Biochemist: What is the target, and where does the binder sit?

Structural biologist: It is a bacterial protein containing a TipAS antibiotic-recognition domain. The binder, a nanobody, is modelled against a loop and the neighbouring helices. Every structure and outcome here is predicted, and none rests on measured binding.

Biochemist: The target sequence is: MNEEILNKGYSASLEFGENFHKPIIDIVAELYPYIPDDEKNSIADYIGQTRDAIENFFYDKYDYKNEKANKELQHQGKQWIEKKYCWMNSENINRAAVQGMYYAWHS

The starting nanobody is: EVQLVESGGGLVQPGRSLTLSCAASGFTRSIRQFGWYRQAPGKQRELVAAIRGGLTYYADSVKGRFTISRDNAKNSIYLQMNSLRPEDTALYYCAALNYAAGVFYWGQGTQVTVSS

Modelled complex:
């Protein structure tokens, strides 16, 4: 899969504006209307799975009672993301970890 | 099975308020994002408000008048609608989004009619 497309689609899927409730397939189709439909579907599925895996990483490890562990968790999460998703740029890694911590805190 | 059941709709005069409620059941951890949509006759369904965790989003047409909230303990989503206008007349739907699977789950809708 094209890393630029993955990074742009992933970044757009994290936005809170009108993309906040848009299915990822619709976001990909809006950004890249001319790529084949099967390619759009594959990219959207992969981005969705990536979001779910990262968010679950933070949900499973966040501990309301341990602030020190939570500070370490964000750093550990960035390292884990970087190793697992080598295509992901540093802006997306940072945003993914910040949002992951935020959603785990508010779960 | 995922179920969403809306309530609180009705006929009200302009300037009045209503609270819509959505009772949610059958959810897994993968369903984390909720919204209220509406569809007026002859129009497409449009997003009104959305919530995930402590973050909210509002359509421009309802900002400052409508408030979405969630009670995780009751597994319920609310839409407080103030200063209602005739243009708010629509069938209002509670929705849950599993963005990873690209699947929306919808309630049956509750009618809101704003008329003198």
């Amino acid at each position: 899969m094209n890393e630029e497309i993955l990074n742009k689609g992933y970044s757009a899927s994290l936005e809170f504006g009108e993309n906040f409730h848009k299915p990822i397939i619709d976001i990909v189709a809006e950004l890249y209307p001319y790529i084949p439909d099967d390619e759009k579907n594959s990219i959207a599925d992969y981005i969705g799975q990536t979001r779910d895996a990262i968010e679950n990483f933070f949900y499973d490890k966040y501990d309301y009672k341990n602030e020190k562990a939570n500070k370490e968790l964000q750093h550990q999460g960035k390292q884990w993301i970087e190793k697992k998703y080598c295509w992901m740029n540093s802006e997306n890694i940072n945003r993914a970890a910040v949002q992951g911590m935020y959603y785990a805190w508010h779960s | 099975e995922v179920q969403l059941v809306e309530s609180g709709g009705g006929l009200v005069q302009p300037g009045r308020s209503l609270t819509l409620s959505c009772a949610a059941s059958g959810f897994t951890r993968s369903i984390r994002q909720f919204g209220w949509y509406r569809q007026a006759p002859g129009k497409q369904r449009e997003l009104v408000a959305a919530i995930r965790g402590g973050l909210t989003y509002y359509a421009d047409s309802v900002k400052g008048r409508f408030t979405i909230s969630r009670d995780n303990a009751k597994n319920s989503i609310y839409l407080q609608m103030n200063s209602l206008r005739p243009e708010d007349t629509a069938l209002y739907y509670c929705a849950a989004l599993n963005y990873a699977a690209g699947v929306f789950y919808w309630g049956q809708g509750t009618q809101v009619t704003v008329s003198s």

Numbering runs sequentially along each chain, with no antibody scheme, and the baseline is the best design so far. How would F to I at position 34, Y to R at 57 and L to G at 97 change the nanobody's interaction with the target?

Structural biologist: They are predicted to weaken it greatly. In the baseline, Y57 in CDR2 lies against target G17, E18 and F20, L97 in CDR3 meets target H21, and F34 makes no stable contact. The mutant cannot be placed reliably. Lost loop packing may be why, but no single substitution can be blamed.

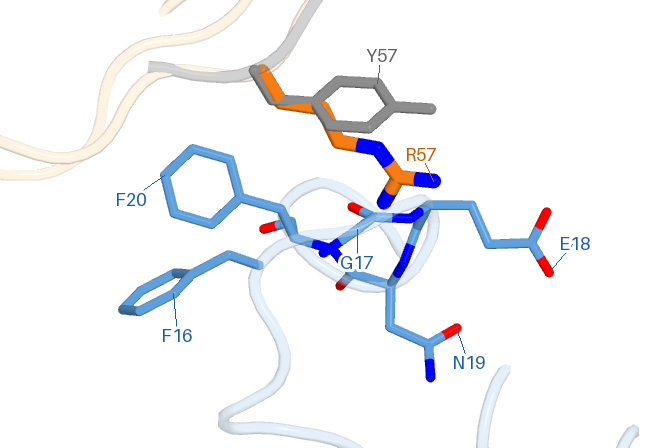
Y to R at position 57, overlaid on the baseline pose near target G17, E18 and F20, with the old side chain gray, the new orange and the target blue. Throughout, dashed lines are the polar contacts of just the one model drawn; the text goes by what most predictions agree on, which may be fewer bonds.

Biochemist: Do G to T at position 53, A to N at 100 and F to V at 104 undermine what the baseline does well?

Structural biologist: No, the mutant is predicted to keep pace, so the baseline stays. T53 gains packing on target Y103 and H106, and N100 trades contact with target G48 for hydrogen bonds to D45 and the I25 backbone. V104 loses target P23, so gains and losses may cancel.

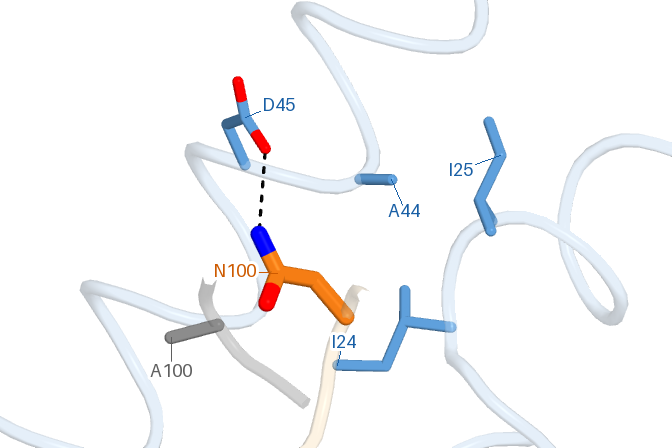
A to N at position 100 near target I25 and D45, with the old binder overlaid on the new pose.

Biochemist: Should I expect Y to L at position 57 to leave binding intact?

Structural biologist: Yes, expect it intact. Leucine gives up target G17 and E18 but still covers F20, which may be enough here. With no gain, the baseline keeps tyrosine.

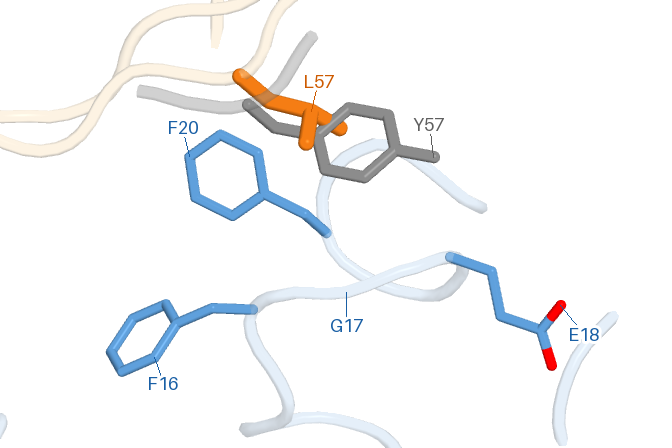
Y to L at position 57 beside target G17, E18 and F20.

Biochemist: Is the mutant with R to Y at position 29, G to T at 54 and Y to M at 57 an improvement or a regression?

Structural biologist: A predicted regression. It removes CDR1's salt bridge to target D60, enlarges a glycine near target Y102 and H106, and replaces the ring lying on the target loop. Without a dependable pose, the cause stays open.

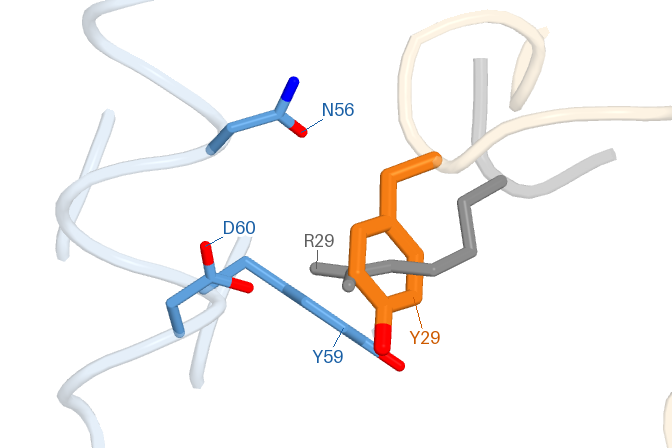
R to Y at position 29 near target N56, Y59 and D60.

Biochemist: Do G to R at position 54, L to I at 55 and Y to V at 57 make a poorer binder?

Structural biologist: No, an equivalent one in the predictions, and the baseline stands. I55 adds target F20 to its aromatic neighbours, V57 keeps only F20, and R54 just grazes target H106.

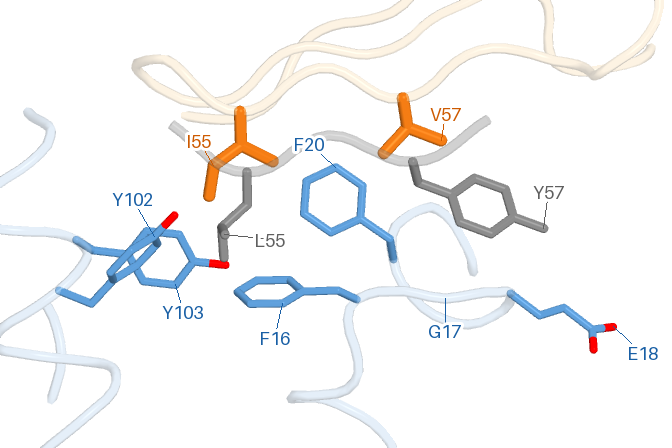
L to I at position 55 and Y to V at 57 among target F16, F20, Y102 and Y103.

Biochemist: How would L to V at position 55 change the interaction?

Structural biologist: No real change is expected, so leucine stays. Valine keeps target F16 and Y102 and exchanges Y103 for F20. This aromatic patch seems to accept several branched hydrophobic side chains.

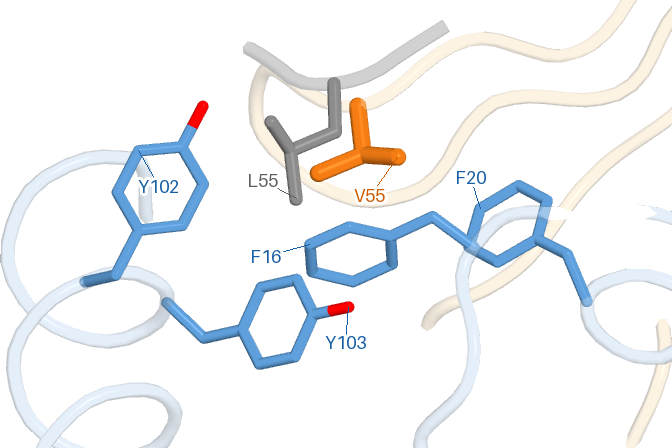
L to V at position 55 among target F16, F20, Y102 and Y103.

Biochemist: Do R to F at position 32, Q to I at 33 and F to Y at 34 undermine the baseline?

Structural biologist: No, they are predicted to build on it, and this CDR1 mutant becomes the baseline. Where Q33 contacts target F20, I33 packs against both F20 and H21, with a backbone hydrogen bond to H21. Binder Y37 and F104 also settle against that histidine, while Y34 only brushes it. F32 makes no lasting contact, giving up salt bridges to target D52 and E55, though binder R29 switches from D60 to D52. Enclosing H21 plausibly outweighs that loss, but the credit belongs to the set.

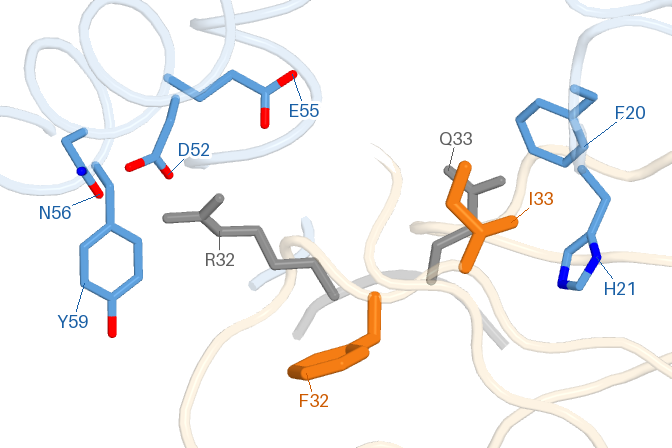
Q to I at position 33 and R to F at 32, with target F20, H21, D52 and E55.

Biochemist: Should I expect G to H at position 53 to leave binding intact, or change it?

Structural biologist: Expect a change, much for the worse. The baseline's glycine makes a backbone hydrogen bond to target Y102, and the mutant has no convincing pose. A ring may hinder that close approach.

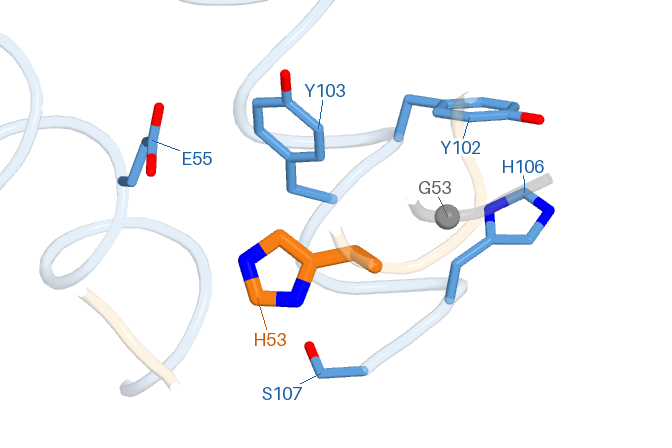
G to H at position 53 near target Y102, Y103 and H106.

Biochemist: Are I to M at position 51, A to L at 95 and Y to W at 99 together an improvement or a regression?

Structural biologist: A large computed regression, with no trustworthy pose. Baseline Y99 rests on target R51 and hydrogen-bonds to E55, while binder I51 and A95 hardly reach the target. Tryptophan lacks tyrosine's hydroxyl, but the other substitutions could also disturb the nanobody's own packing.

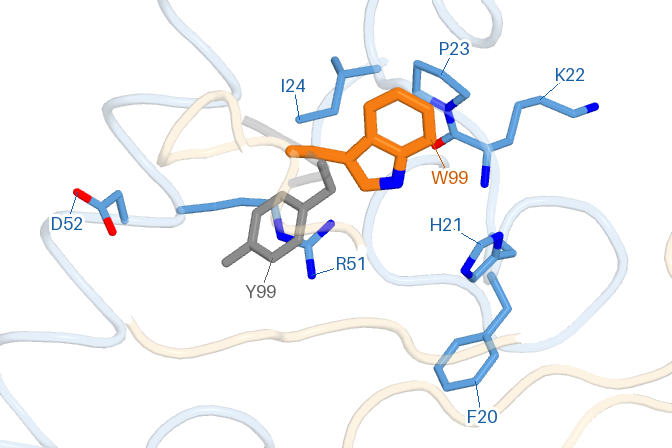
Y to W at position 99, overlaid on the baseline pose near target I24, R51 and D52.

Biochemist: Is the mutant with R to N at position 52 a poorer binder?

Structural biologist: Yes, it is predicted to be far poorer. R52 in CDR2 lies against target F20 and Y103 and forms a salt bridge with E55, despite the target's positive R51 nearby. Asparagine is short and neutral, probably unable to do either job, and no clear pose emerges.

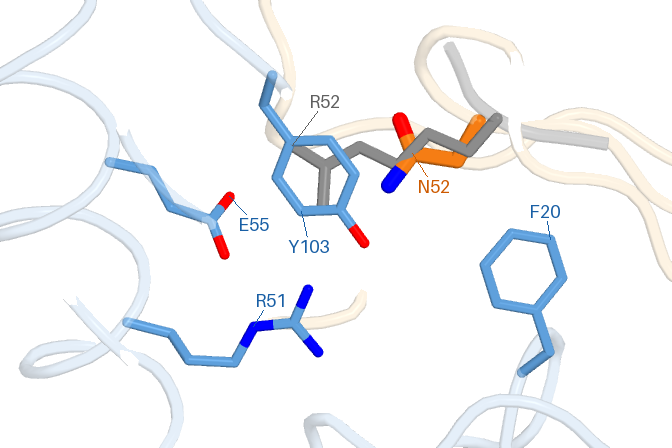
R to N at position 52 with target F20, R51, E55 and Y103.

Biochemist: How would R to A at position 52 change the interaction?

Structural biologist: It would sharply weaken predicted binding, again leaving the placement uncertain. Any relief from repulsion by target R51 apparently cannot repay the loss of arginine's reach and salt bridge.

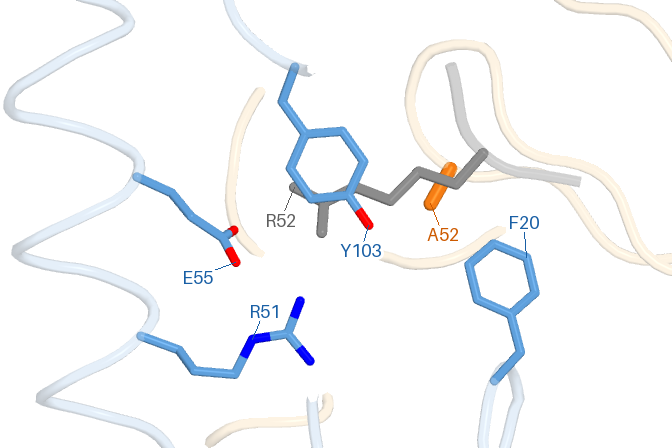
R to A at position 52 with target F20, R51, E55 and Y103.

Biochemist: Does S to T at position 30 undermine the baseline?

Structural biologist: No, it keeps pace in the predictions, and serine stays. Threonine's extra methyl turns a glancing contact with target S107 into packing, to no evident benefit.

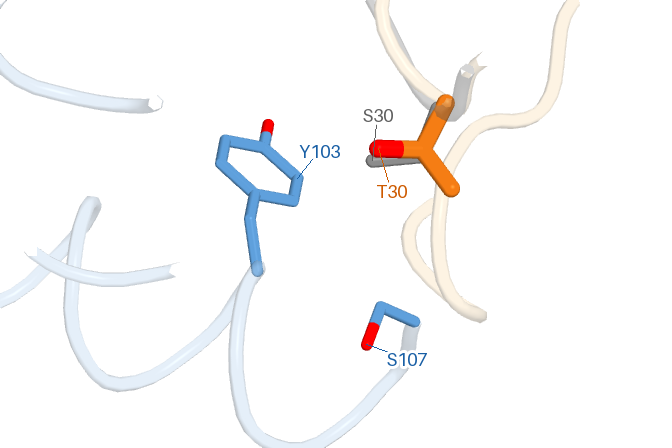
S to T at position 30 near target Y103 and S107.

Biochemist: Should I expect G to A at position 53, L to I at 55 and Y to D at 57 to leave binding intact, or change it?

Structural biologist: Expect a change for the better, making this the baseline. A53 keeps the backbone hydrogen bond to target Y102 and adds packing on Y103 and H106. I55 exchanges target Y103 for F20. D57 leaves target E18 and F20 and hydrogen-bonds to H21, while binder I33 and Y37 lose their bonds to that histidine. A snugger CDR2 may explain the gain, though not every substitution need help.

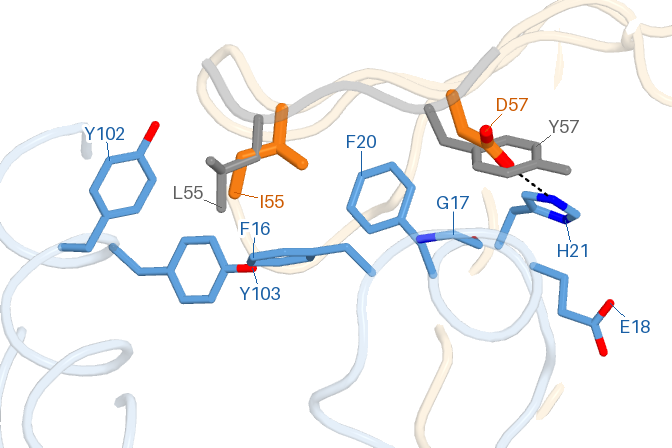
L to I at position 55 and Y to D at 57, with target F16, G17, F20, H21 and Y102.

Biochemist: Is G to W at position 54 an improvement or a regression?

Structural biologist: A large predicted regression. Glycine only skims target Y102, whereas tryptophan packs against and hydrogen-bonds to H106. However, binder A53 loses its backbone bond to target Y102, and binder D57 leaves target G17. The bulky ring seems to gain its contacts by displacing CDR2.

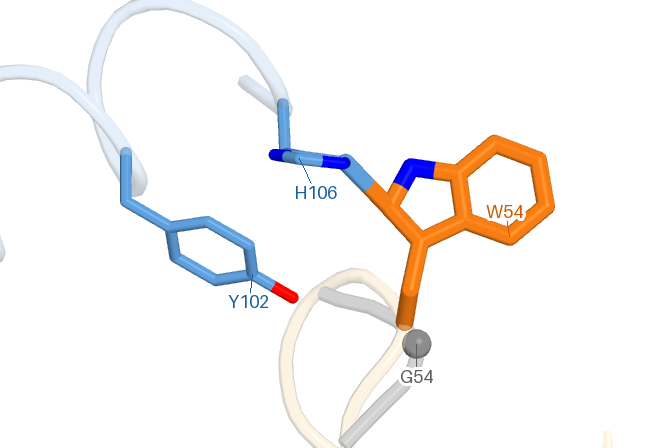
G to W at position 54 beside target Y102 and H106.

Biochemist: Does D to Y at position 57 make a poorer binder?

Structural biologist: No, a better one as modelled, and it becomes the baseline. Tyrosine gives up aspartate's bond to target H21 but spans G17, E18 and F20, and binder I33 and Y37 regain their bonds to H21. A broad neutral ring probably suits this loop better than a negative charge near target E18. The earlier gain therefore seems to come from A53 and I55 as a pair.

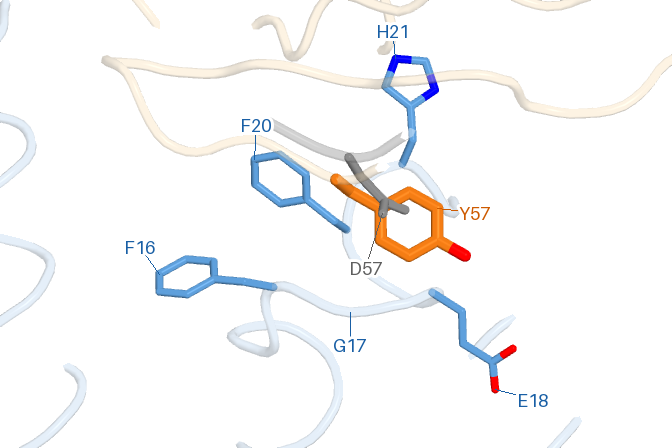
D to Y at position 57 beside target G17, E18, F20 and H21.

Biochemist: Does A to Y at position 53 undermine what the baseline does well?

Structural biologist: Yes, predicted binding is worse. Tyrosine still meets target Y103 and H106 and also reaches S107, but the backbone hydrogen bond to Y102 disappears. Close approach appears to matter more than extra surface.

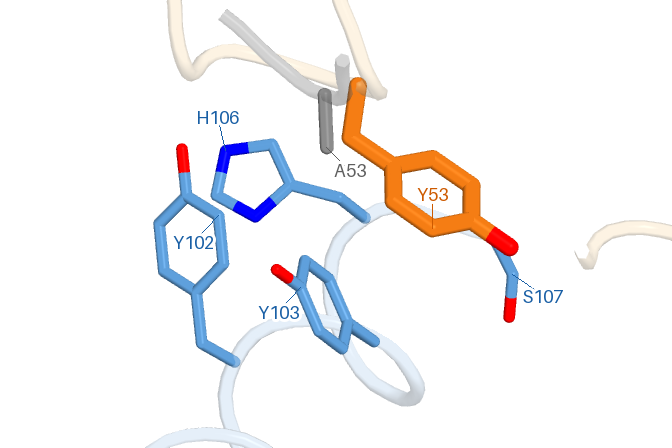
A to Y at position 53 with target Y102, Y103, H106 and S107.

Biochemist: Should I expect Y to T at position 57 to leave binding intact, or change it?

Structural biologist: Expect a change for the worse. Threonine retains target F20 but loses G17 and E18. Leucine loses the same contacts without penalty in the starting design, so threonine's smaller, more polar side chain or the changed background may be responsible.

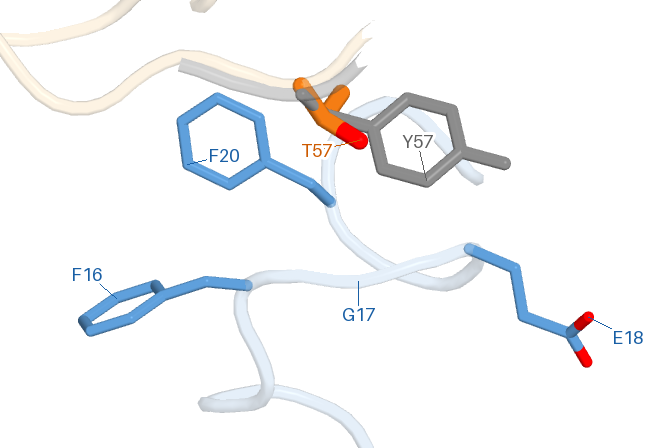
Y to T at position 57 beside target G17, E18 and F20.

Biochemist: Which design comes out best overall?

Structural biologist: The one carrying F32, I33, Y34, A53 and I55, with Y57 as at the start. It is predicted to bind far better than the starting nanobody, with moderate confidence in its interface. Its sequence is: EVQLVESGGGLVQPGRSLTLSCAASGFTRSIFIYGWYRQAPGKQRELVAAIRAGITYYADSVKGRFTISRDNAKNSIYLQMNSLRPEDTALYYCAALNYAAGVFYWGQGTQVTVSS

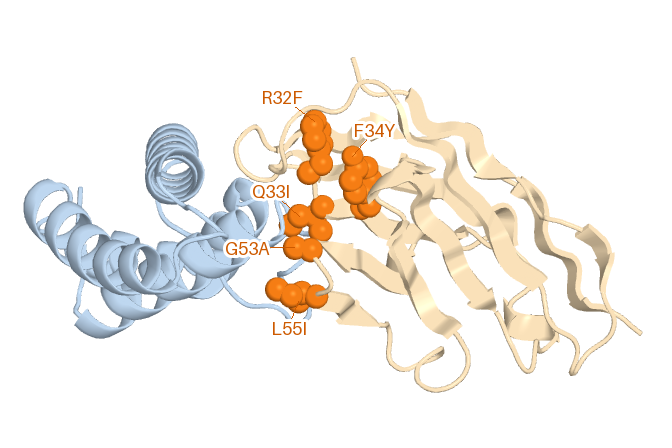
The final complex, with the target pale blue, the binder pale orange and side chains that differ from the start as orange spheres.

Biochemist: What does this target want from a binder?

Structural biologist: The predictions favor hydrophobic and aromatic side chains around target F20 and H21, supplied by binder I33, Y37, L47, A50, L97 and F104, with Y57 spread along the target loop. Against the helices, they favor binder R52 and Y99 engaging target E55, a small residue such as alanine at binder position 53, and a branched hydrophobic one at 55. They disfavor shortening R52 to a neutral residue, placing rings at 53 or tryptophan at 54, and replacing Y57 with aspartate or threonine. Added contacts appear not to pay when they cost CDR2 its backbone hydrogen bond to target Y102.